Target, sporulation protein YabP from an Oscillospiraceae bacterium: MNIQSERQIHEIHVGMRKEMSITGVSEVISFDETSVSLKSLCGEMTIEGNDLKLGVLDIDKGVVTLSGRIDTIYYSTETTEEKRGFFSKLFR

Starting nanobody: QVQLVESGGGLVQVGGSLRLSCVVSGSVSNLLLIGWYRQAPGKRREMVADILFSGRTDYAGSVKGRFTISRDNAKKTSYLQMNNVKPEDTGVYYCRLYYLGSYWGQGTQVTVSS

In silico complex, binder last:
């Protein structure tokens, strides 16, 4: 029984698009100067930017920090379909 | 410069209480994780408690129910309230910060006497 995981939360904090901290991280998949991909409690996410550097990487605590210019932050698409109303909204 | 300064250590009687403080200074915008560790002579440094920016806490089993960690993000400060102290709580207590790197303070001595 993993009691630690029941109290973990996934949050991200971005400071001035130059600093970022992430909680609830289970794995860093890959990283380089332009991209960091990781697994979180809430799905896989990717950070894109420039001159990215990992700072703290502590998987036991589930925390990651990074610095650099942050351009894009996104989560991988889940198996959930898009809402069907999206198409009708575009025609208005 | 990021600096951590612990204070509040000293002599305390068995069963007594003591409050430690850790003040973070320097160019720090987000105090992601602040932790307290301790080291007795001849032993490895061990985690005592930590607290995330969100307020989530974690404790070593040996201090659960006796110690309480807290933080004041506006003052960039963490507190460790030590209640019902035992002789095995004696050691040097260190504050640790995760920010863009991992930082340690200088330590503050806690000595529990009968």
């Amino acid at each position: 029984m993993n009691i630690q995981s029941e109290r973990q939360i996934h949050e991200i904090h971005v400071g001035m698009r130059k600093e970022m901290s992430i909680t609830g991280v289970s794995e860093v998949i890959s990283f380089d100067e332009t991209s960091v991909s990781l697994k979180s409690l809430c799905g896989e996410m990717t950070i894109e930017g420039n001159d990215l550097k990992l700072g703290v990487l502590d998987i036991d605590k589930g925390v990651v920090t990074l610095s650099g210019r942050i351009d894009t932050i996104y989560y991988s698409t889940e198996t959930t379909e898009e809402k069907r109303g999206f198409f009708s909204k575009l025609f208005r | 410069q990021v600096q951590l300064v612990e204070s509040g250590g000293g002599l305390v009687q068995v069963g007594g209480s003591l409050r430690l403080s850790c003040v973070v200074s320097g160019s720090v915008s987000n105090l992601l994780l602040i932790g307290w560790y301790r080291q007795a002579p001849g032993k490895r440094r061990e985690m005592v408690a930590d607290i995330l920016f969100s307020g989530r806490t974690d404790y070593a089993g040996s201090v659960k129910g006796r110690f309480t960690i807290s933080r004041d993000n506006a003052k960039k400060t963490s507190y460790l309230q030590m209640n019902n102290v035992k002789p095995e709580d004696t050691g040097v207590y260190y504050c640790r910060l995760y920010y863009l790197g991992s930082y340690w303070g200088q330590g503050t001595q806690v000595t529990v006497s009968s």

The site lay mainly on strands of YabP. In the binder's CDR1, S29 and N30 hydrogen-bonded to target E19 and S21 respectively, while L32 rested against target S21 and V63. In CDR2, D50 formed a salt bridge with target loop residue K61, L52 met target T23, and F53 met target H13. In CDR3, Y98 lay across target V56, D58 and V63, Y99 engaged target E19 and T65, and L100 touched target E19 and S67.

All structures and binding outcomes here were predicted by computation, and none was measured in an experiment. Residues are numbered sequentially along each chain, without an antibody scheme. Every change was made in the binder, and each trial was compared with the current lead, the best design up to that point.

Trial 1 combined L52I and L100I and was predicted to destabilize the complex. Binder L52 had contacted target T23, and L100 target E19 and S67, but the variant could not be placed reliably. Isoleucine is about as hydrophobic as leucine but branches closer to the backbone, so shape may have mattered at one or both positions.

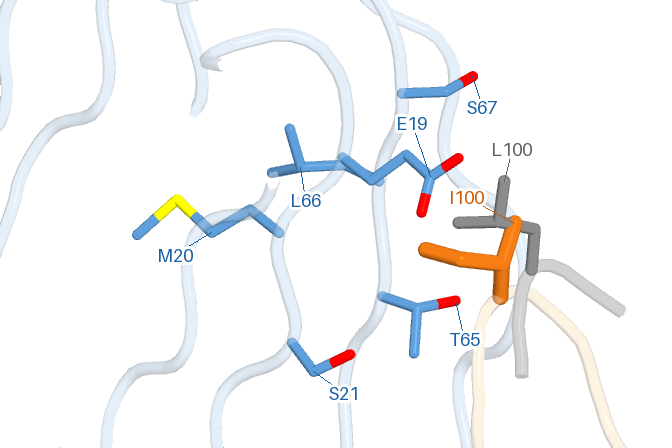
L100I beside target E19, T65 and S67, with the old side chain in gray, the new one in orange and target residues in blue. These views use one predicted model apiece and draw its polar contacts as dashes; the description keeps to bonds found in a majority of the models.

Trial 2, S54L with L100D, underperformed in silico. Binder S54 had only grazed target I9 and E11, whereas L100 had leaned on target E19 and S67. No dependable pose emerged. An aspartate near target E19 could have been repelled by its like charge, although the effect of S54L could not be separated out.

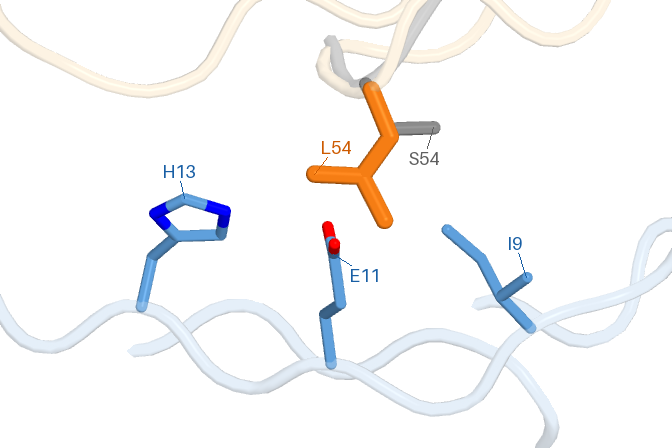
S54L near target I9, E11 and H13, with the variant laid onto the earlier design's pose.

With T57V and Y98E in trial 3, the modelled interaction got weaker. Binder T57 had scarcely reached target R7, but Y98 had covered target V56 and V63 and hydrogen-bonded to target D58. The new geometry was uncertain. Losing the ring and bringing an acid toward that aspartate seemed the likelier cost.

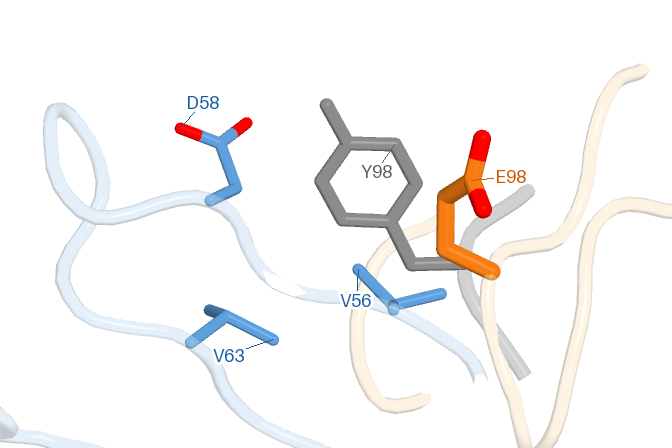
Y98E with target V56, D58 and V63.

Trial 4 made the single change Y99T, a predicted gain that became the current lead. The tyrosine had lain against target E19 and hydrogen-bonded to it. Threonine gave up those contacts but kept the backbone hydrogen bond to target T65, and binder L100 gained packing against target L66. A smaller residue at 99 may have let its neighbor settle more closely onto the strand.

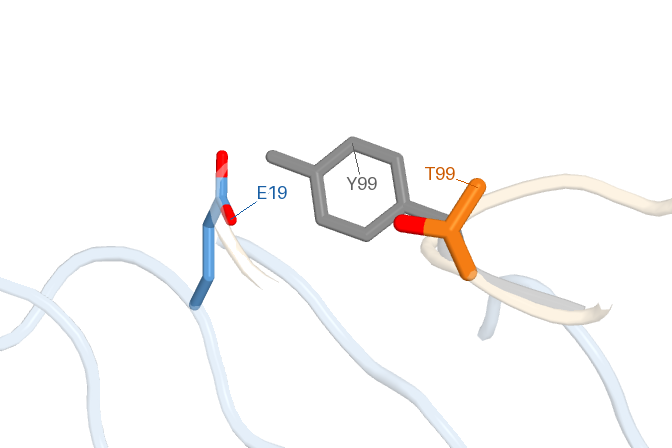
Y99T next to target E19.

Trial 5 paired L32T with L52H and gave a large predicted loss. In the current lead, binder L32 had sat against target S21 and V63, and L52 against target R7 and T23. The variant had no trustworthy placement. Both replacements were more polar than leucine and may have supplied less nonpolar packing.

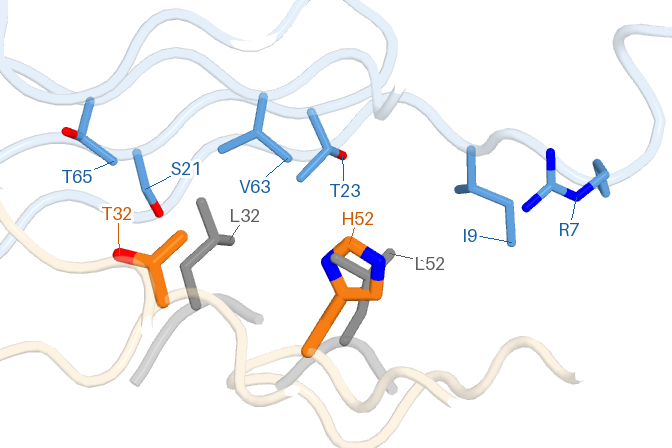
L32T and L52H among target R7, S21, T23 and V63.

N30Y and L32A, in trial 6, were predicted to destabilize the complex severely. They removed the binder amide that had hydrogen-bonded to target S21 and most of the side chain that had reached target V63. With the pose unresolved, a gap at 32 and crowding at 30 were both plausible explanations.

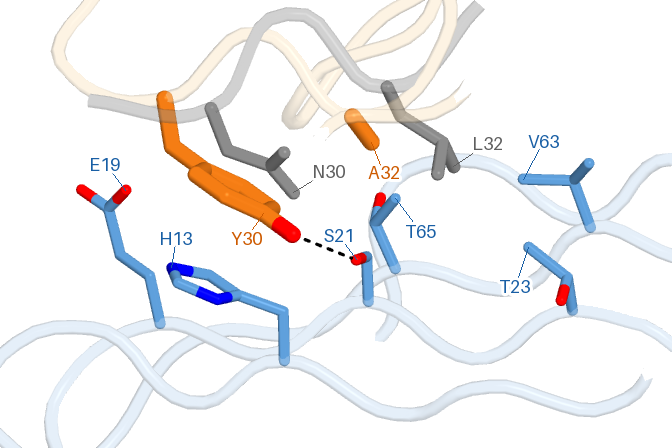
N30Y and L32A with target E19, S21, T23 and V63.

In trial 7, T99S and G101Y made the modelled interaction stronger, and both were carried forward. Binder G101 had only brushed target V56, whereas Y101 packed against target G55, where the lack of a side chain can leave room for a ring. Binder position 99 lost its backbone hydrogen bond to target T65, but L100 took up such a bond, packed against that threonine and formed a backbone-to-backbone hydrogen bond with target V56.

This reseating of CDR3 apparently outweighed the contacts lost between binder N30 and target S21, binder L52 and target T23, and binder Y98 and target V63. Neither change could be credited alone.

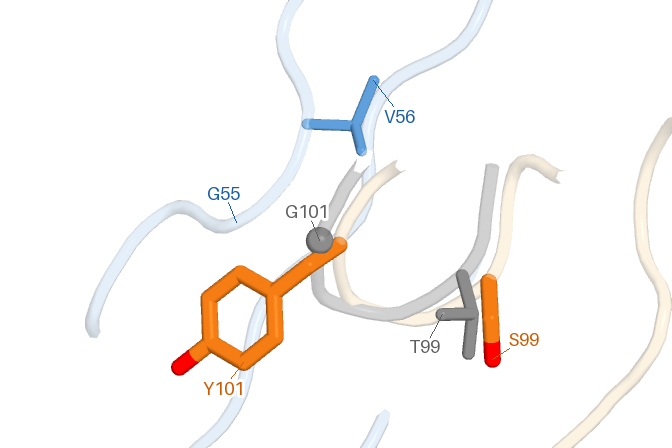
T99S and G101Y beside target G55 and V56.

Trial 8, S29N, left the modelled interaction about the same, and the current lead stayed. Binder S29 had hydrogen-bonded to target E19, while the asparagine found no lasting partner. Binder N30 regained its hydrogen bond to target S21, so one polar contact may have made up for the other.

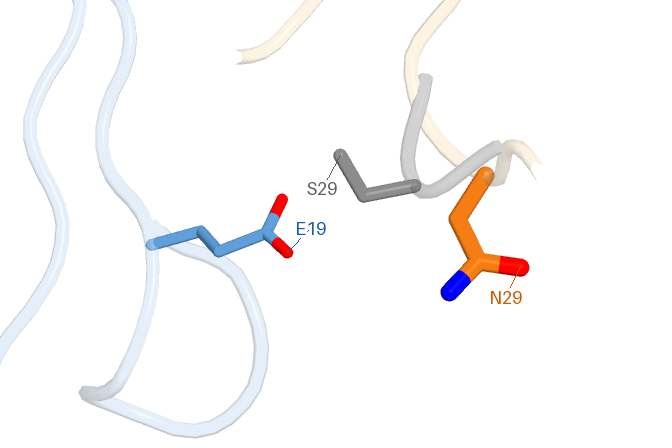
S29N near target E19.

Trial 9 introduced D58N in the binder and underperformed in silico. The aspartate had made only glancing contact with target Q4 and R7, and the asparagine hydrogen-bonded to the backbone of target E6. These contacts did not explain the loss, though removing a negative charge near target R7 may have contributed.

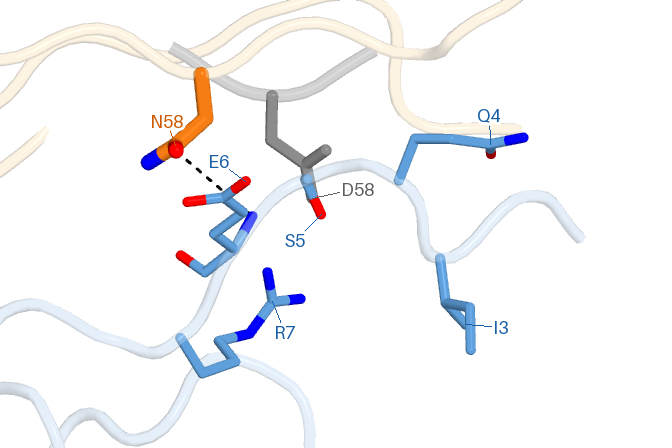
Binder D58N alongside target Q4, E6 and R7.

Trial 10 combined D58N with L100A, and the modelled interaction got much weaker. Binder L100 had packed against target E19, T65, L66 and S67 while its backbone bonded to target V56 and T65. The variant could not be positioned with confidence. Since D58N alone had cost less on the same lead, the extra loss pointed to the leucine side chain, which probably helped hold that backbone in place.

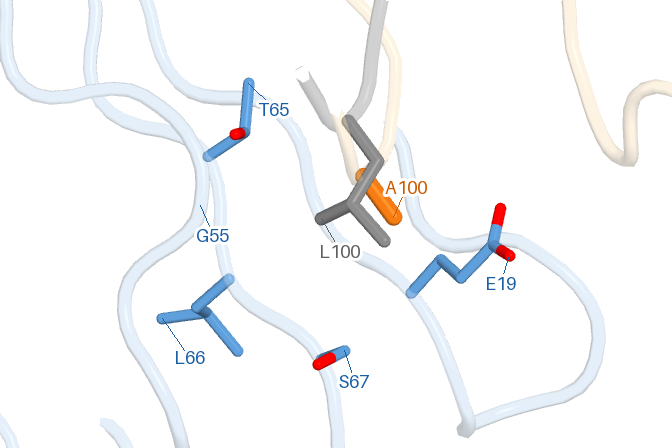
L100A with target E19, T65, L66 and S67.

S99T and Y101L together gave a predicted loss in trial 11. Binder position 99 stayed at the fringe of target V56 and T65, while L101 only skimmed target G55 and V56. Binder N30 and Y98 recovered their contacts with target S21 and V63 respectively, but this was not enough. A branched leucine may have covered the glycine less well than a flat ring.

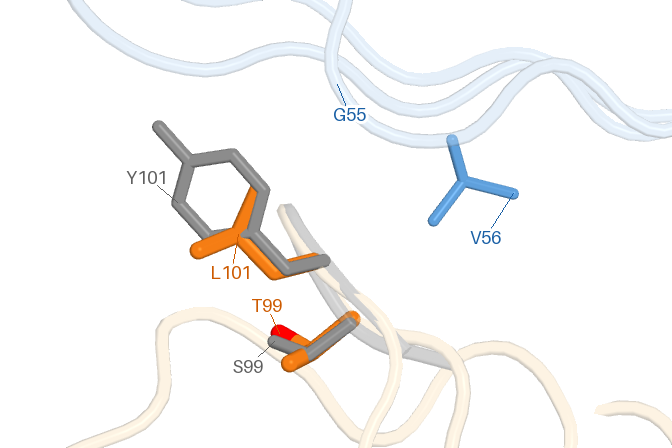
Y101L and S99T near target G55 and V56.

Trial 12, S54F with Y98L, underperformed by a wide margin in silico. Binder S54 had hardly touched target E11, whereas Y98 had packed against target V56 and D58 and hydrogen-bonded to the latter. No reliable pose was found. Leucine could not have supplied that bond, though a bulky phenylalanine at 54 might also have interfered.

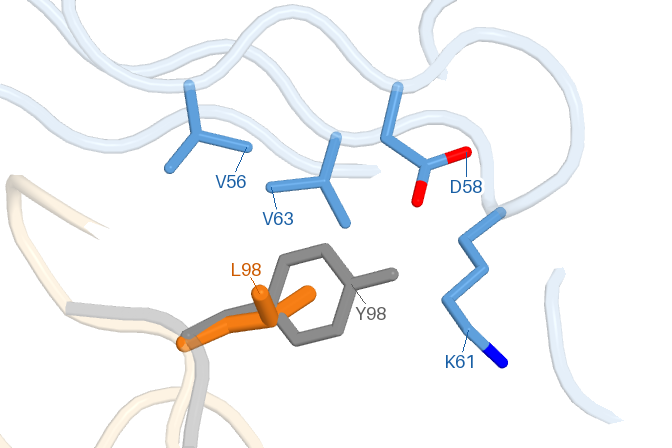
Y98L among target V56, D58, K61 and V63.

Trial 13 made S54N and R56Q, which were predicted to stabilize the complex and entered the current lead. The light contact at binder position 54 moved from target E11 to I9. Binder Q56 packed against target I9 as the arginine had, so that contact did not need a positive charge. Binder F53 gained packing against target E11, suggesting that the pair helped by adjusting how CDR2 sat.

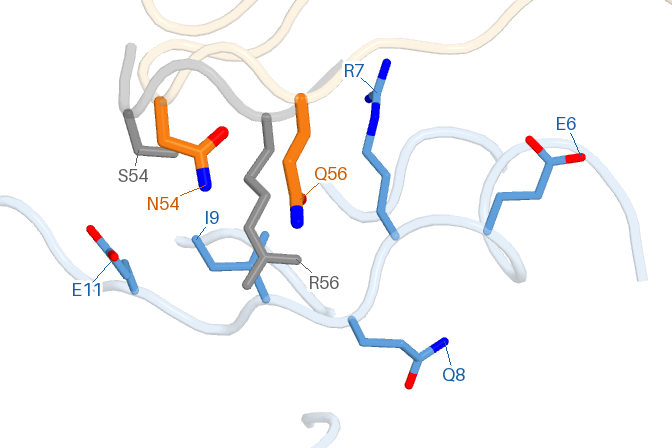
R56Q and S54N beside target R7, I9 and E11.

I51L alone, in trial 14, produced a large predicted loss. Binder I51 had made only marginal contact with target R7, and the variant had no well-defined placement, so direct contacts did not account for the result. This residue commonly faces into the nanobody fold, and its shape may have supported the neighboring binder residues D50 and L52.

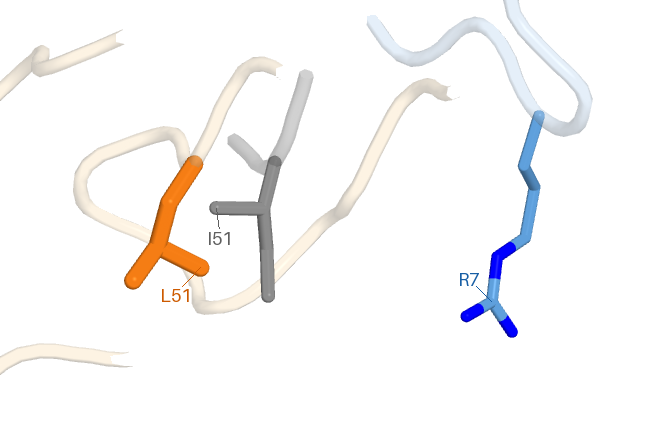
I51L near target R7.

Trial 15 joined D58N to Y59T and performed about level with the current lead in silico, so neither was kept. Binder D58 had loosely bordered target I3, Q4, E6 and R7, and N58 hydrogen-bonded to the backbone of target Q4. Position 59 had no stable target contact before or after. Binder Y37 gained a hydrogen bond to target K61, and binder Y98 packed against the same lysine. These gains may have offset the cost of D58N seen on an earlier lead.

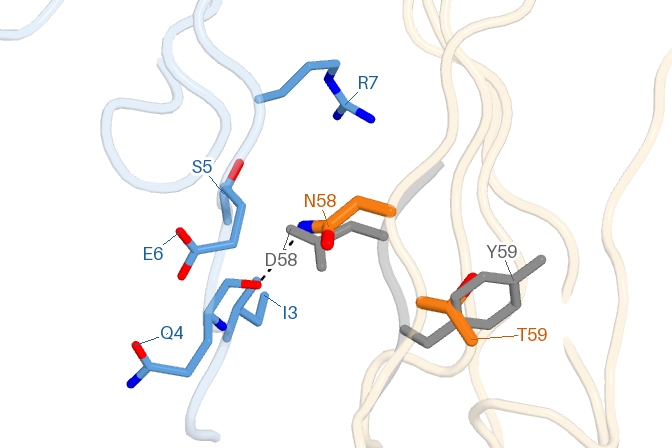
Binder D58N and Y59T alongside target I3, Q4, E6 and R7.

With L52H and Y98K in trial 16, the modelled interaction became far weaker. Binder L52 had rested on target R7, and Y98 on target V56 and D58. The new contacts could not be established. Lysine might in principle have paired with target D58, but any such attraction apparently did not make up for replacing the ring and the leucine.

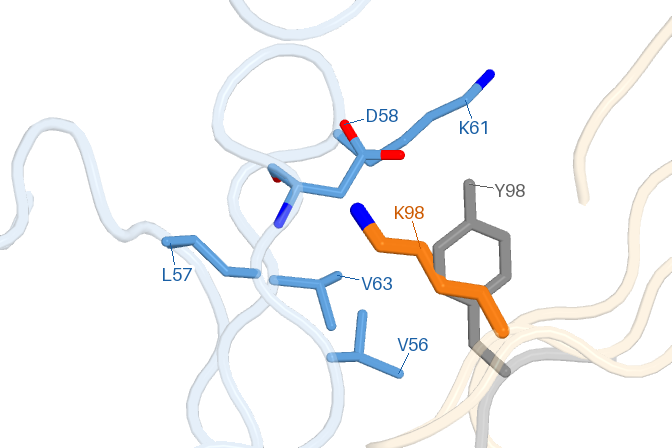
Y98K near target V56, D58 and K61, with the variant superimposed on the earlier design's pose.

Trial 17, Y101S with S102Y, was predicted to destabilize the complex greatly. Binder position 101 lost its packing against target G55. At 102, where serine had merely brushed target V56, tyrosine packed against it and hydrogen-bonded to the backbone of target L57. Binder Y98 and S99 also gained contacts. However, binder L100 lost its backbone bonds to target V56 and T65, and binder S29 its bond to target E19. Moving the ring along the loop seemed to have traded valuable contacts for lesser ones.

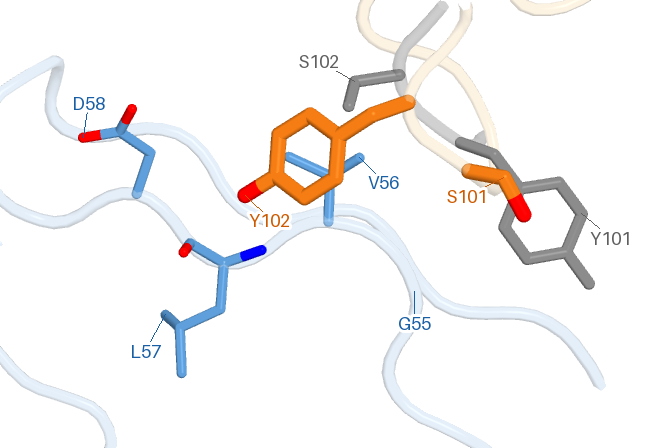
S102Y and Y101S with target G55, V56 and L57.

L32W and D58E, in trial 18, heavily underperformed in silico. Binder L32 had touched target S21 and V63, while the tryptophan left V63 and spread over target E11, H13, S21 and T23. Binder position 58, previously peripheral, formed a salt bridge with target K61, and other gains included a bridge between binder R96 and target D58. Yet binder L52 and F53 lost their packing against target R7 and E11. The added contacts may have come at the price of displacing CDR2, though the contacts alone did not explain so large a loss.

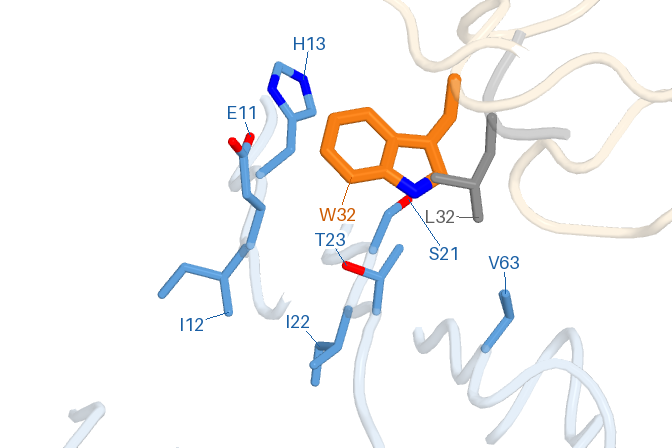
L32W among target E11, H13, S21, T23 and V63.

Trial 19 brought together D50N and Y101D for a large predicted loss. Binder D50 had formed salt bridges with target R7 and K61, and Y101 had covered target G55. The variant's position was uncertain. A neutral amide could not have kept the charge pairing, and aspartate lacked the ring's broad face, so either change could have been responsible.

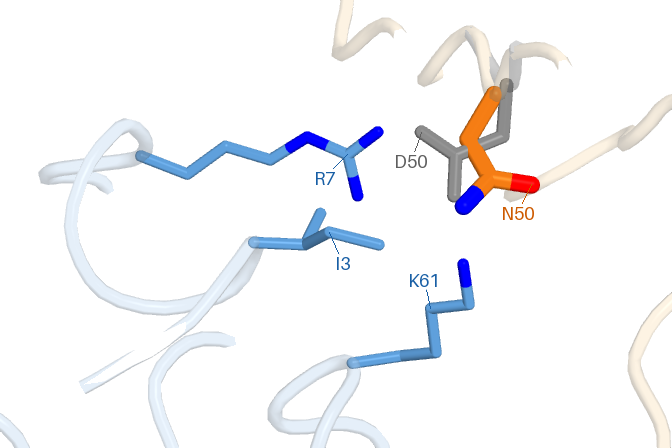
D50N near target I3, R7 and K61, with the variant overlaid on the earlier design's pose.

The best design overall came from trial 13: QVQLVESGGGLVQVGGSLRLSCVVSGSVSNLLLIGWYRQAPGKRREMVADILFNGQTDYAGSVKGRFTISRDNAKKTSYLQMNNVKPEDTGVYYCRLYSLYSYWGQGTQVTVSS

It carried S54N, R56Q, Y99S and G101Y and far outperformed the starting nanobody in silico, although its predicted interface was only moderately confident. All three CDRs took part, and so did the framework, with binder M47 against target I3 and binder K64 in a salt bridge with target E6.

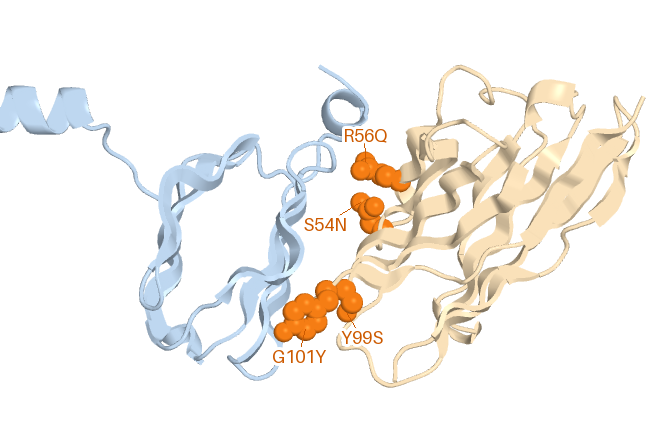
The whole final complex, with the target in pale blue, the binder in pale orange and side chains that differ from the start as orange spheres.

Against this target, the predictions favored a CDR3 seated closely on the strands. That meant a binder tyrosine at 98 to cover target V56 and hydrogen-bond to target D58, a small residue at 99, a leucine at 100 with its backbone bonded to target V56 and T65, and a tyrosine at 101 over target G55. The evidence was most direct at 99 and 100, since the other two positions were changed only as part of a pair.

Elsewhere in the binder, the favored design kept leucine at 32 against target S21 and V63, an acid at 50 for target R7 and K61, isoleucine at 51, and hydrophobic side chains at 52 and 53. Neutral amides at 54 and 56 were favored together, position 29 tolerated serine or asparagine, and no variant at 58 improved on the lead with aspartate.

The predictions argued against shortening binder L100 or exchanging I51 for leucine and, with the caution due to paired changes, against replacing L32, L52, Y98 or Y101, neutralizing D50, or putting acids at 98, 100 or 101. Added contacts brought no predicted benefit when the L100 backbone bonds or the CDR2 packing were lost along the way.